# Fitting a minibinder to the helices of pectinesterase inhibitor 12

A lone phenylalanine stands out on one face of pectinesterase inhibitor 12, a protein from the Brassicaceae. It is the only aromatic residue in a mostly helical site that otherwise mixes acidic side chains with small polar and aliphatic ones. Here a 71-residue minibinder is mutated against that site, with each variant built on the running best and compared with it. Every structure, and every gain, loss or tie, is a computational estimate rather than a measurement.

Target sequence: MKFLVSLVIFSLFLNGFATAQTLIQDSCKKAFAKDPQLSYDFCVNSLTQDPQSKAATTLESLVLASTKTAAAKITNLKGIVAQDLKDQRYQDIVEDLKLCLGFYNDANDDLTTALANIKSRDYQGANINLSAALDVPGNCEDDFKEAKKTSPITNENSILFKTILIPLAFTNML

Starting binder: SKRAEINREYRKLLQEIYQIIKTGDPNAKEKAKEYADKKIEEFRKEKGFDSEKELKKLKKMKEKLLKLINQ

Here is the predicted structure of the unmutated complex.
């Protein structure tokens, strides 16, 4: 009995470990092969750091988890902008920051709809809404560029773009 | 701003084009392309977007829509 239980536990451990590692790495590898704009290393690191993505057993659940991660980053970025709007150093870019808040609100709506699309297995609808959300960080940065002003949130917008690109790329694989 | 207006129109057209493609019509892609062309020109005229900078933004929007239609 102890020998048979040990063999079963050892076998379950090996299968569980291999499956979890393969899904994230395989999904990120396939996404990178289809769109080299997606960073393989960023994709793996982002999903591995997220408990929900790490626990995922299907590509659909990875898309769901990574879409939720993107939504959380938008919420955090809106908080950063709200603080910047109170900062006297940024008085000259108040309207530009407010414009970006409008874009982030649009992205919130897009990601909320994409989550509903994924849950109903409407992957084409999810792709549409994720594509709309993907434009938002660039639209915010382009507004600063056109105004010839320095964006205080360029790094956060870059991370947001890379984060949204993950579930978007995965919808093309469903 | 003009960027905000263009972003709102892009997001609206994405949804309308998705509905056309979702019909499963054998001609849905061609219908979606014709619809996008028509709506972008109507939007340009309605907003008075005539500068080179504005026209470049509308061209970029059209290119993004066509890429999605063709996928």
């Amino acid at each position: 009995m102890k020998f048979l239980v040990s063999l079963v536990i050892f076998s379950l451990f090996l299968n569980g470990f291999a499956t979890a590692q393969t899904l994230i790495q395989d999904s990120c590898k396939k996404a990178f092969a289809k769109d080299p704009q997606l960073s393989y290393d960023f994709c793996v690191n982002s999903l591995t750091q997220d408990p929900q993505s790490k626990a995922a057993t299907t590509l659909e659940s990875l898309v769901l988890a990574s879409t939720k991660t993107a939504a959380a980053k938008i919420t955090n970025l809106k908080g950063i902008v709200a603080q910047d709007l109170k900062d006297q150093r940024y008085q000259d870019i108040v309207e530009d920051l407010k414009l970006c808040l409008g874009f982030y609100n649009d992205a919130n709506d897009d990601l909320t709809t994409a989550l509903a699309n994924i849950k109903s297995r409407d992957y084409q609808g999810a792709n549409i809404n994720l594509s709309a959300a993907l434009d938002v960080p660039g639209n915010c940065e382009d507004d600063f560029k056109e105004a010839k002003k320095t964006s205080p949130i360029t790094n956060e917008n870059s991370i947001l773009f890379k984060t949204i690109l993950i579930p978007l790329a995965f919808t093309n694989m469903l | 701003s003009k960027r905000a207006e263009i972003n709102r129109e892009y997001r609206k057209l994405l949804q309308e084009i998705y509905q056309i493609i979702k019909t499963g019509d054998p001609n849905a892609k061609e219908k979606a392309k014709e619809y996008a062309d028509k709506k972008i020109e109507e939007f340009r005229k309605e907003k008075g977007f005539d500068s080179e900078k504005e026209l470049k933004k509308l061209k970029k929007m059209k290119e993004k829509l066509l890429k999605l239609i063709n996928q």

The phenylalanine is the target's Phe103. The binder approaches the site with its first and third helices.

## Helix 1 around Phe103 and Asn129

The first variant carries N7S. The binder's Asn7 lies against the target's Phe103 and hydrogen-bonds to Asp106 and Asn139. The variant is predicted to bind better and becomes the running best. Ser7 only grazes Phe103 and Asn139. Elsewhere, the binder's Tyr10 reaches the target's Asp135, while its Arg11 loses a salt bridge and a backbone hydrogen bond to Asp106. The contacts do not readily explain the gain, though a smaller side chain may let the helix settle more comfortably.

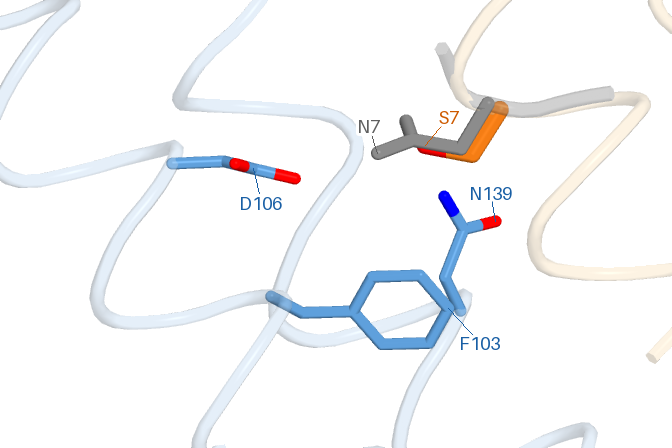
N7S beside the target's Phe103, Asp106 and Asn139, with the old side chain in gray, the new one in orange and target residues in blue. These views use one predicted model apiece and draw its polar contacts as dashes; the discussion ignores those that don't recur across predictions.

Next come A4L and Q15N together. The binder's Ala4 brushes the target's Leu99 and Phe103, and Gln15 hydrogen-bonds to the target's Asn129. The pair is inferior by the score and is dropped. Leu4 makes fuller contact with both hydrophobic residues, but Asn15 loses the hydrogen bond. That loss may outweigh the added packing, although this variant cannot separate the two.

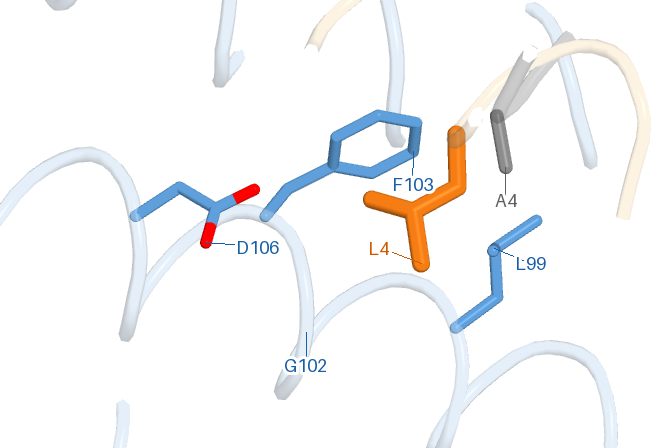
A4L with the target's Leu99, Gly102, Phe103 and Asp106.

## Helix 3 and its helix 1 neighbors

K57F replaces a binder lysine that forms a salt bridge with the target's Glu146. The variant is predicted to bind far worse and is not kept. Phe57 rests against Glu146 but cannot pair with its charge. In this pose, the likely cost is a nonpolar ring placed beside a carboxylate that previously had a partner.

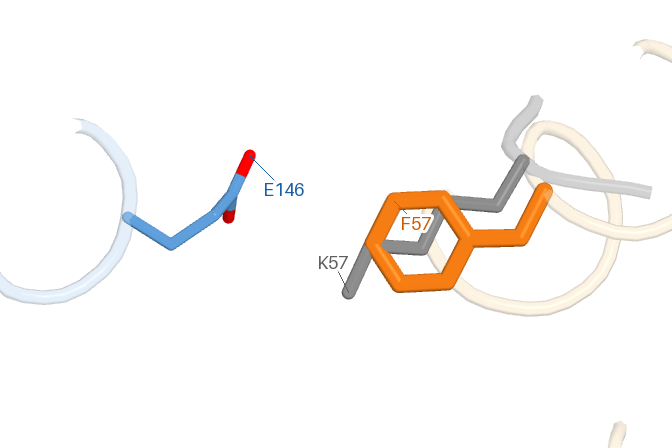
K57F next to the target's Glu146.

Back on helix 1, Q15N is tested alone, again changing the glutamine that hydrogen-bonds to the target's Asn129. The mutation is predicted to be harmful, so Gln15 stays. Asn15 makes only a glancing contact with the target's Ile128. Asparagine has the same amide on a chain one carbon shorter, which suggests that reach matters here. This mutation could account for the earlier pair's setback, leaving the value of A4L unknown.

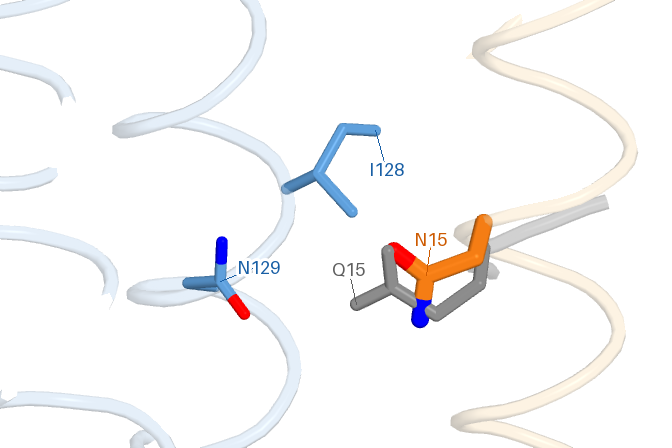
Q15N with the target's Ile128 and Asn129.

Another variant combines R3L with K57F. The binder's Arg3 lies against the target's Phe103, Asn139, Asp142 and Asp143, with salt bridges to Asp142 and Glu146, while Lys57 also pairs with Glu146. The combination is superior by the score, and both mutations are carried forward.

The binder shifts on the target. Leu3 meets the target's Leu99, and Phe57 now sits against Phe103 and Asn139, both former neighbors of Arg3. The binder's Ser7 also gains contact with Phe103 and a hydrogen bond to Asp106. Plausibly, removing the arginine helps the ring find an aromatic partner. The same K57F that fared so poorly alone now has quite different surroundings.

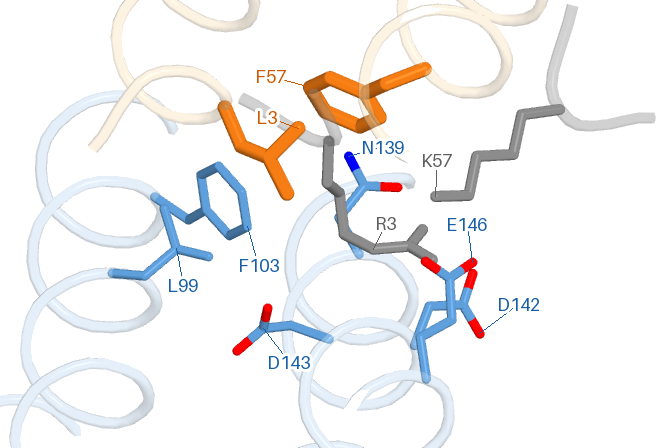
R3L and K57F among the target's Leu99, Phe103, Asn139, Asp142, Asp143 and Glu146.

In the shifted pose, the binder's Lys60 hydrogen-bonds to the target's Asn139, and K60I puts a branched hydrocarbon in its place. Predicted binding is much worse, and the lysine is retained. Ile60 finds no lasting partner on the target. The binder also loses the hydrogen bonds from Ser7 to Asp106 and from Tyr18 to the backbone of Gly125. A long, charged side chain probably helps hold the binder in position over this polar patch.

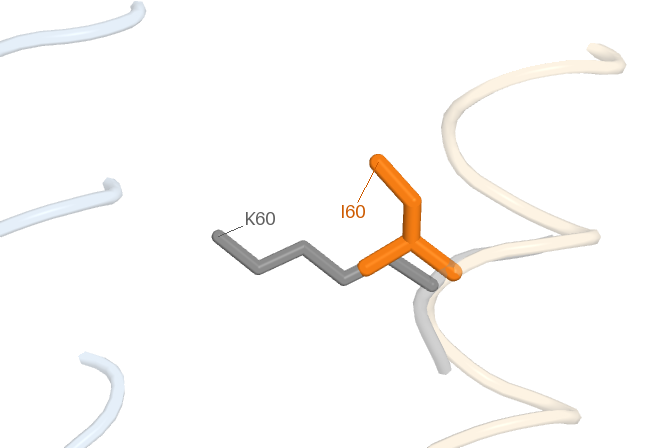
K60I, with the old binder laid onto the new pose and no target residue close enough to draw.

R8K and M61Y follow as a pair. The binder's Arg8 just skims the target's Asp106, and Met61 has no consistent contact with the target. Together the mutations are predicted to be harmless but no help, and the running best stands. Lys8 forms a salt bridge with Asp106, and Tyr61 hydrogen-bonds to the target's Asn139. New polar contacts may only repay the cost of taking those groups out of water.

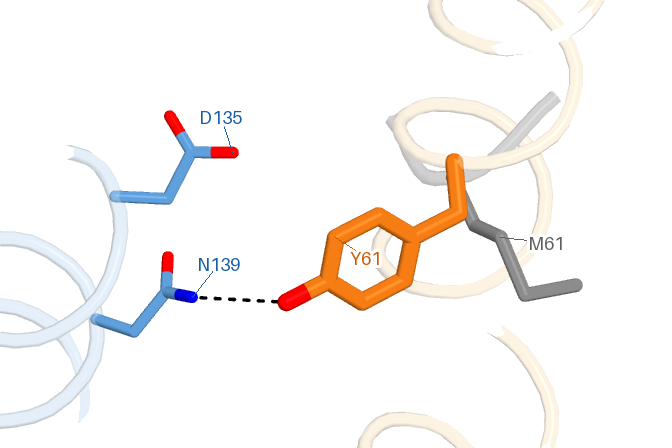
M61Y near the target's Asp135 and Asn139.

## Along the length of helix 1

I17A trims a binder isoleucine that has no regular contact with the target. The variant is predicted to bind better and takes over as the running best. Ala17 stays clear of the target too, but other binder residues make new contacts: Tyr10 with Ala132, Leu68 with Ser131, and Gln71 through a hydrogen bond to Asn127. The effect appears indirect, perhaps because less bulk lets the binder's helices adjust against each other.

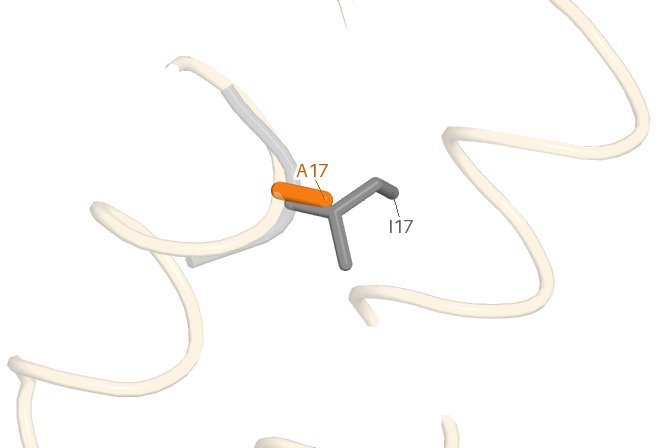
I17A, with no target residue near enough to be drawn.

The next variant pairs S1V with R11Y. The binder's Ser1 lightly touches the target's Leu99. Arg11 lies against the target's Asp106 and Asp110, forms a salt bridge with Asp110 and hydrogen-bonds to the backbone of Ala132. The pair is far inferior by the score and is discarded. The model cannot place this binder reliably, so there are no new contacts to interpret. Losing the well-connected arginine is the likelier cause, but neither mutation is tested alone.

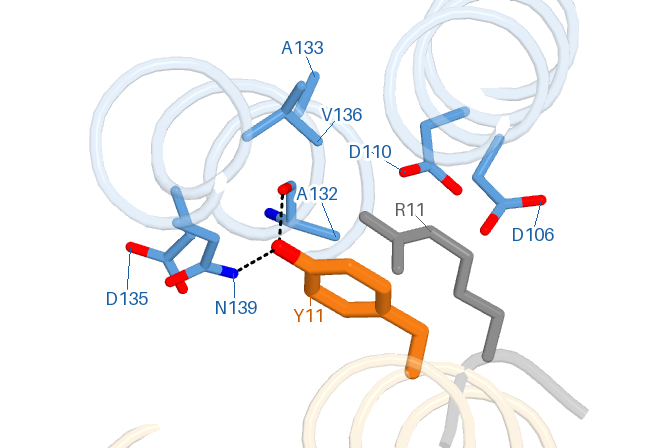
R11Y with the target's Asp106, Asp110, Ala132, Ala133, Asp135, Val136 and Asn139.

L3R restores the original arginine where the binder's Leu3 now touches the target's Leu99. The variant is about level by the score, and Leu3 stays. Arg3 keeps the Leu99 contact and forms a salt bridge with the target's Asp143, while the binder's Lys53 loses its own bridge to that residue. One ion pair seems simply to replace another. Whatever R3L contributed when the pose shifted, leucine is not essential in this background, which now includes Ala17.

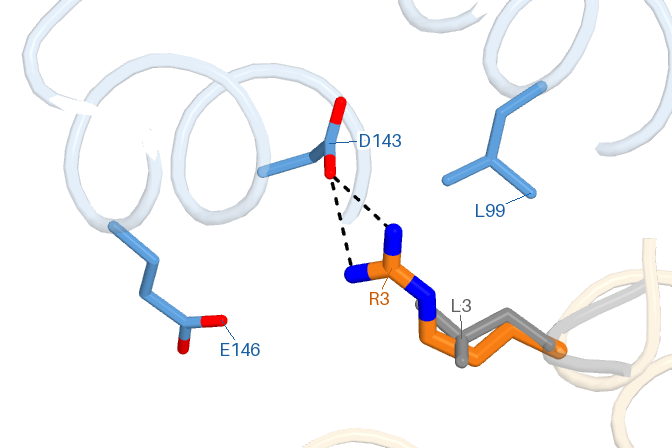
L3R beside the target's Leu99, Asp143 and Glu146.

L14V shortens the binder leucine that rests on the target's Ile128. This is predicted to be harmful and is not adopted. Val14 scarcely reaches Ile128, and the binder's Leu68 loses contact with the target's Ser131. Valine is still hydrophobic, but is probably too short to fill the gap between the helices.

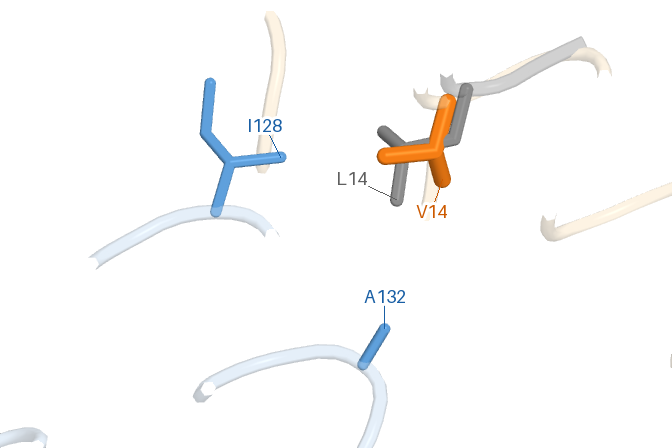
L14V with the target's Ile128 and Ala132.

S7F and Y18R are then made together. The binder's Ser7 touches the target's Phe103 and hydrogen-bonds to Asp106. Tyr18 spreads across the target's Asp122, Gln124, Gly125 and Ile128, hydrogen-bonding to Asp122 and the Gly125 backbone. The variant is predicted to bind far worse, so both mutations are left behind. No dependable arrangement of the complex emerges. Phenylalanine may crowd position 7, and arginine may fit poorly where the tyrosine ring lay, but either or both could be responsible.

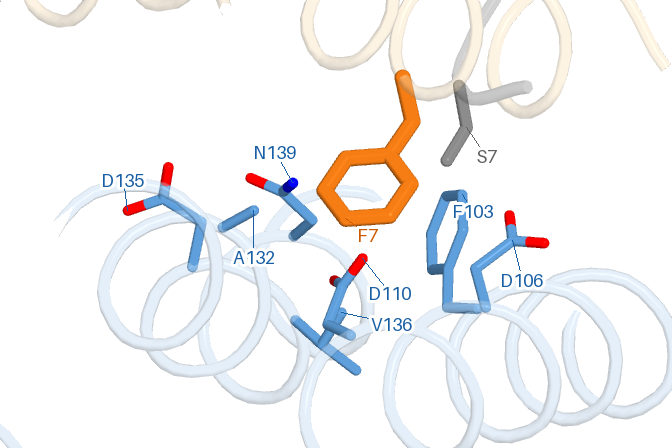
S7F with the target's Phe103, Asp106, Asp110, Ala132, Asp135, Val136 and Asn139.

R11K exchanges one positive side chain for another, at the binder arginine that links the target's Asp106, Asp110 and Ala132 backbone. The mutation is predicted to be very harmful, and Arg11 remains. Lys11 keeps the Asp110 salt bridge and touches Ala132, but loses the backbone hydrogen bond and the Asp106 contact. The binder's Ser7 also loses its hydrogen bond to Asp106. Charge alone seems insufficient: arginine's broad guanidinium group can engage several partners at once, an ability tyrosine also lacks.

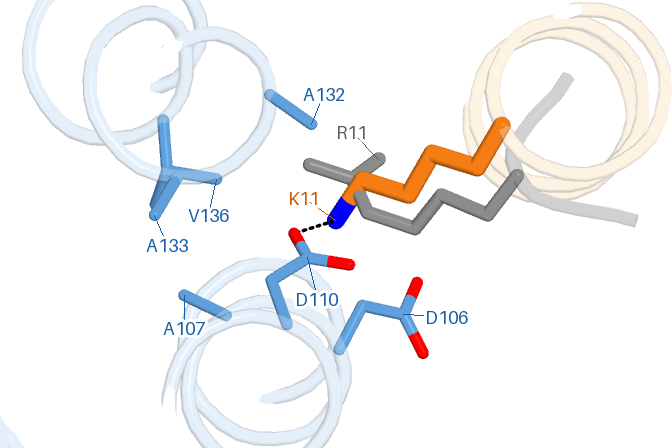
R11K with the target's Asp106, Ala107, Asp110, Ala132, Ala133 and Val136.

L3F puts an aromatic ring where the binder's Leu3 meets the target's Leu99. The variant is inferior by the score and is set aside. Phe3 touches the same residue and gains no other partner, so the contacts leave the drop unexplained. Since leucine and arginine are both tolerated, the rigid ring may be harder to accommodate.

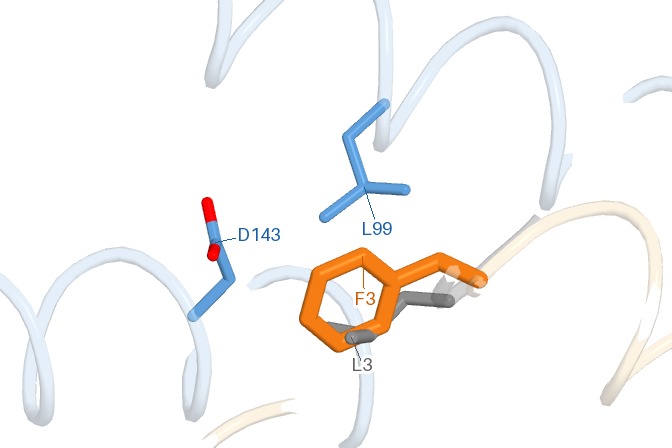
L3F near the target's Leu99 and Asp143.

I21L swaps isomers at a binder position that only grazes the target's Gln124. Predicted binding is essentially unchanged, and Ile21 is kept. Leu21 has no persistent contact with the target, suggesting that the original touch contributes little.

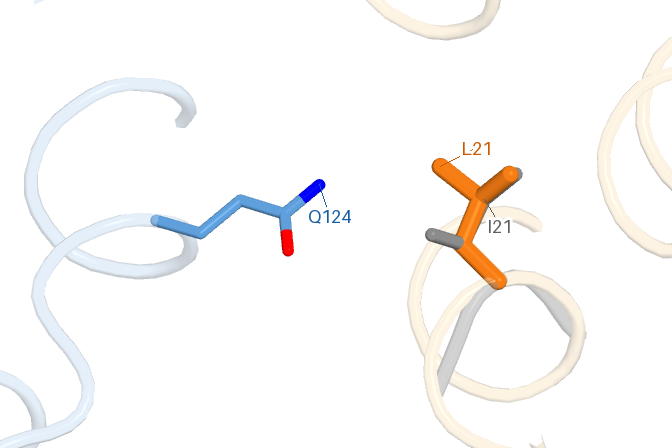
I21L beside the target's Gln124.

## The whole interface

The overall best design carries R3L, N7S, I17A and K57F. It is predicted to bind far better than the starting design, with a confidently modelled interface.

Final binder: SKLAEISREYRKLLQEAYQIIKTGDPNAKEKAKEYADKKIEEFRKEKGFDSEKELKFLKKMKEKLLKLINQ

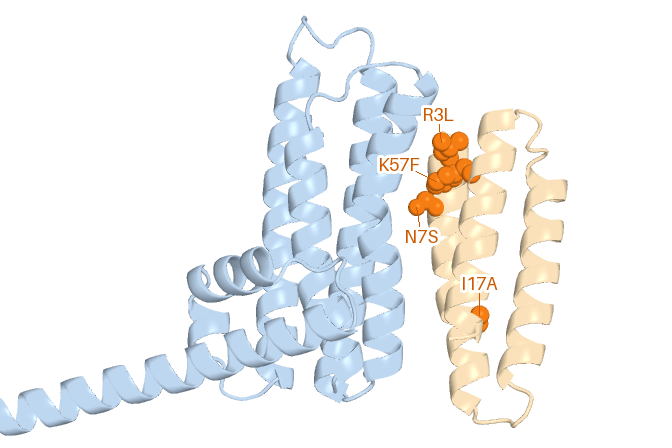
The final complex, with the target in pale blue, the binder in pale orange and the side chains that differ from the start as orange spheres.

On helix 1, the predictions favor a small serine at position 7 beside the target's Phe103 and Asp106, and arginine at 11 spanning Asp110 and the Ala132 backbone. They favor leucine at 14 and glutamine at 15, long enough to reach the target's Ile128 and Asn129. The binder's Tyr18 covers the patch around Asp122 and Gly125, though it is never mutated alone. Position 3 accepts leucine or arginine, and position 17, away from the target, does better as alanine than isoleucine.

On helix 3, the predictions favor phenylalanine at 57 when the pose brings it against the target's Phe103, and lysine at 60 to meet Asn139 and Asp142. The binder's Lys53, Lys56 and Lys64 complement the target's Asp143, Glu146 and Asp135 in the model, although their individual worth is untested.

The predictions argue against shortening positions 14 or 15, substituting lysine for Arg11, or placing phenylalanine at 3 or isoleucine at 60. They also disfavor giving up the binder's Lys57 for a ring that is left facing the target's Glu146.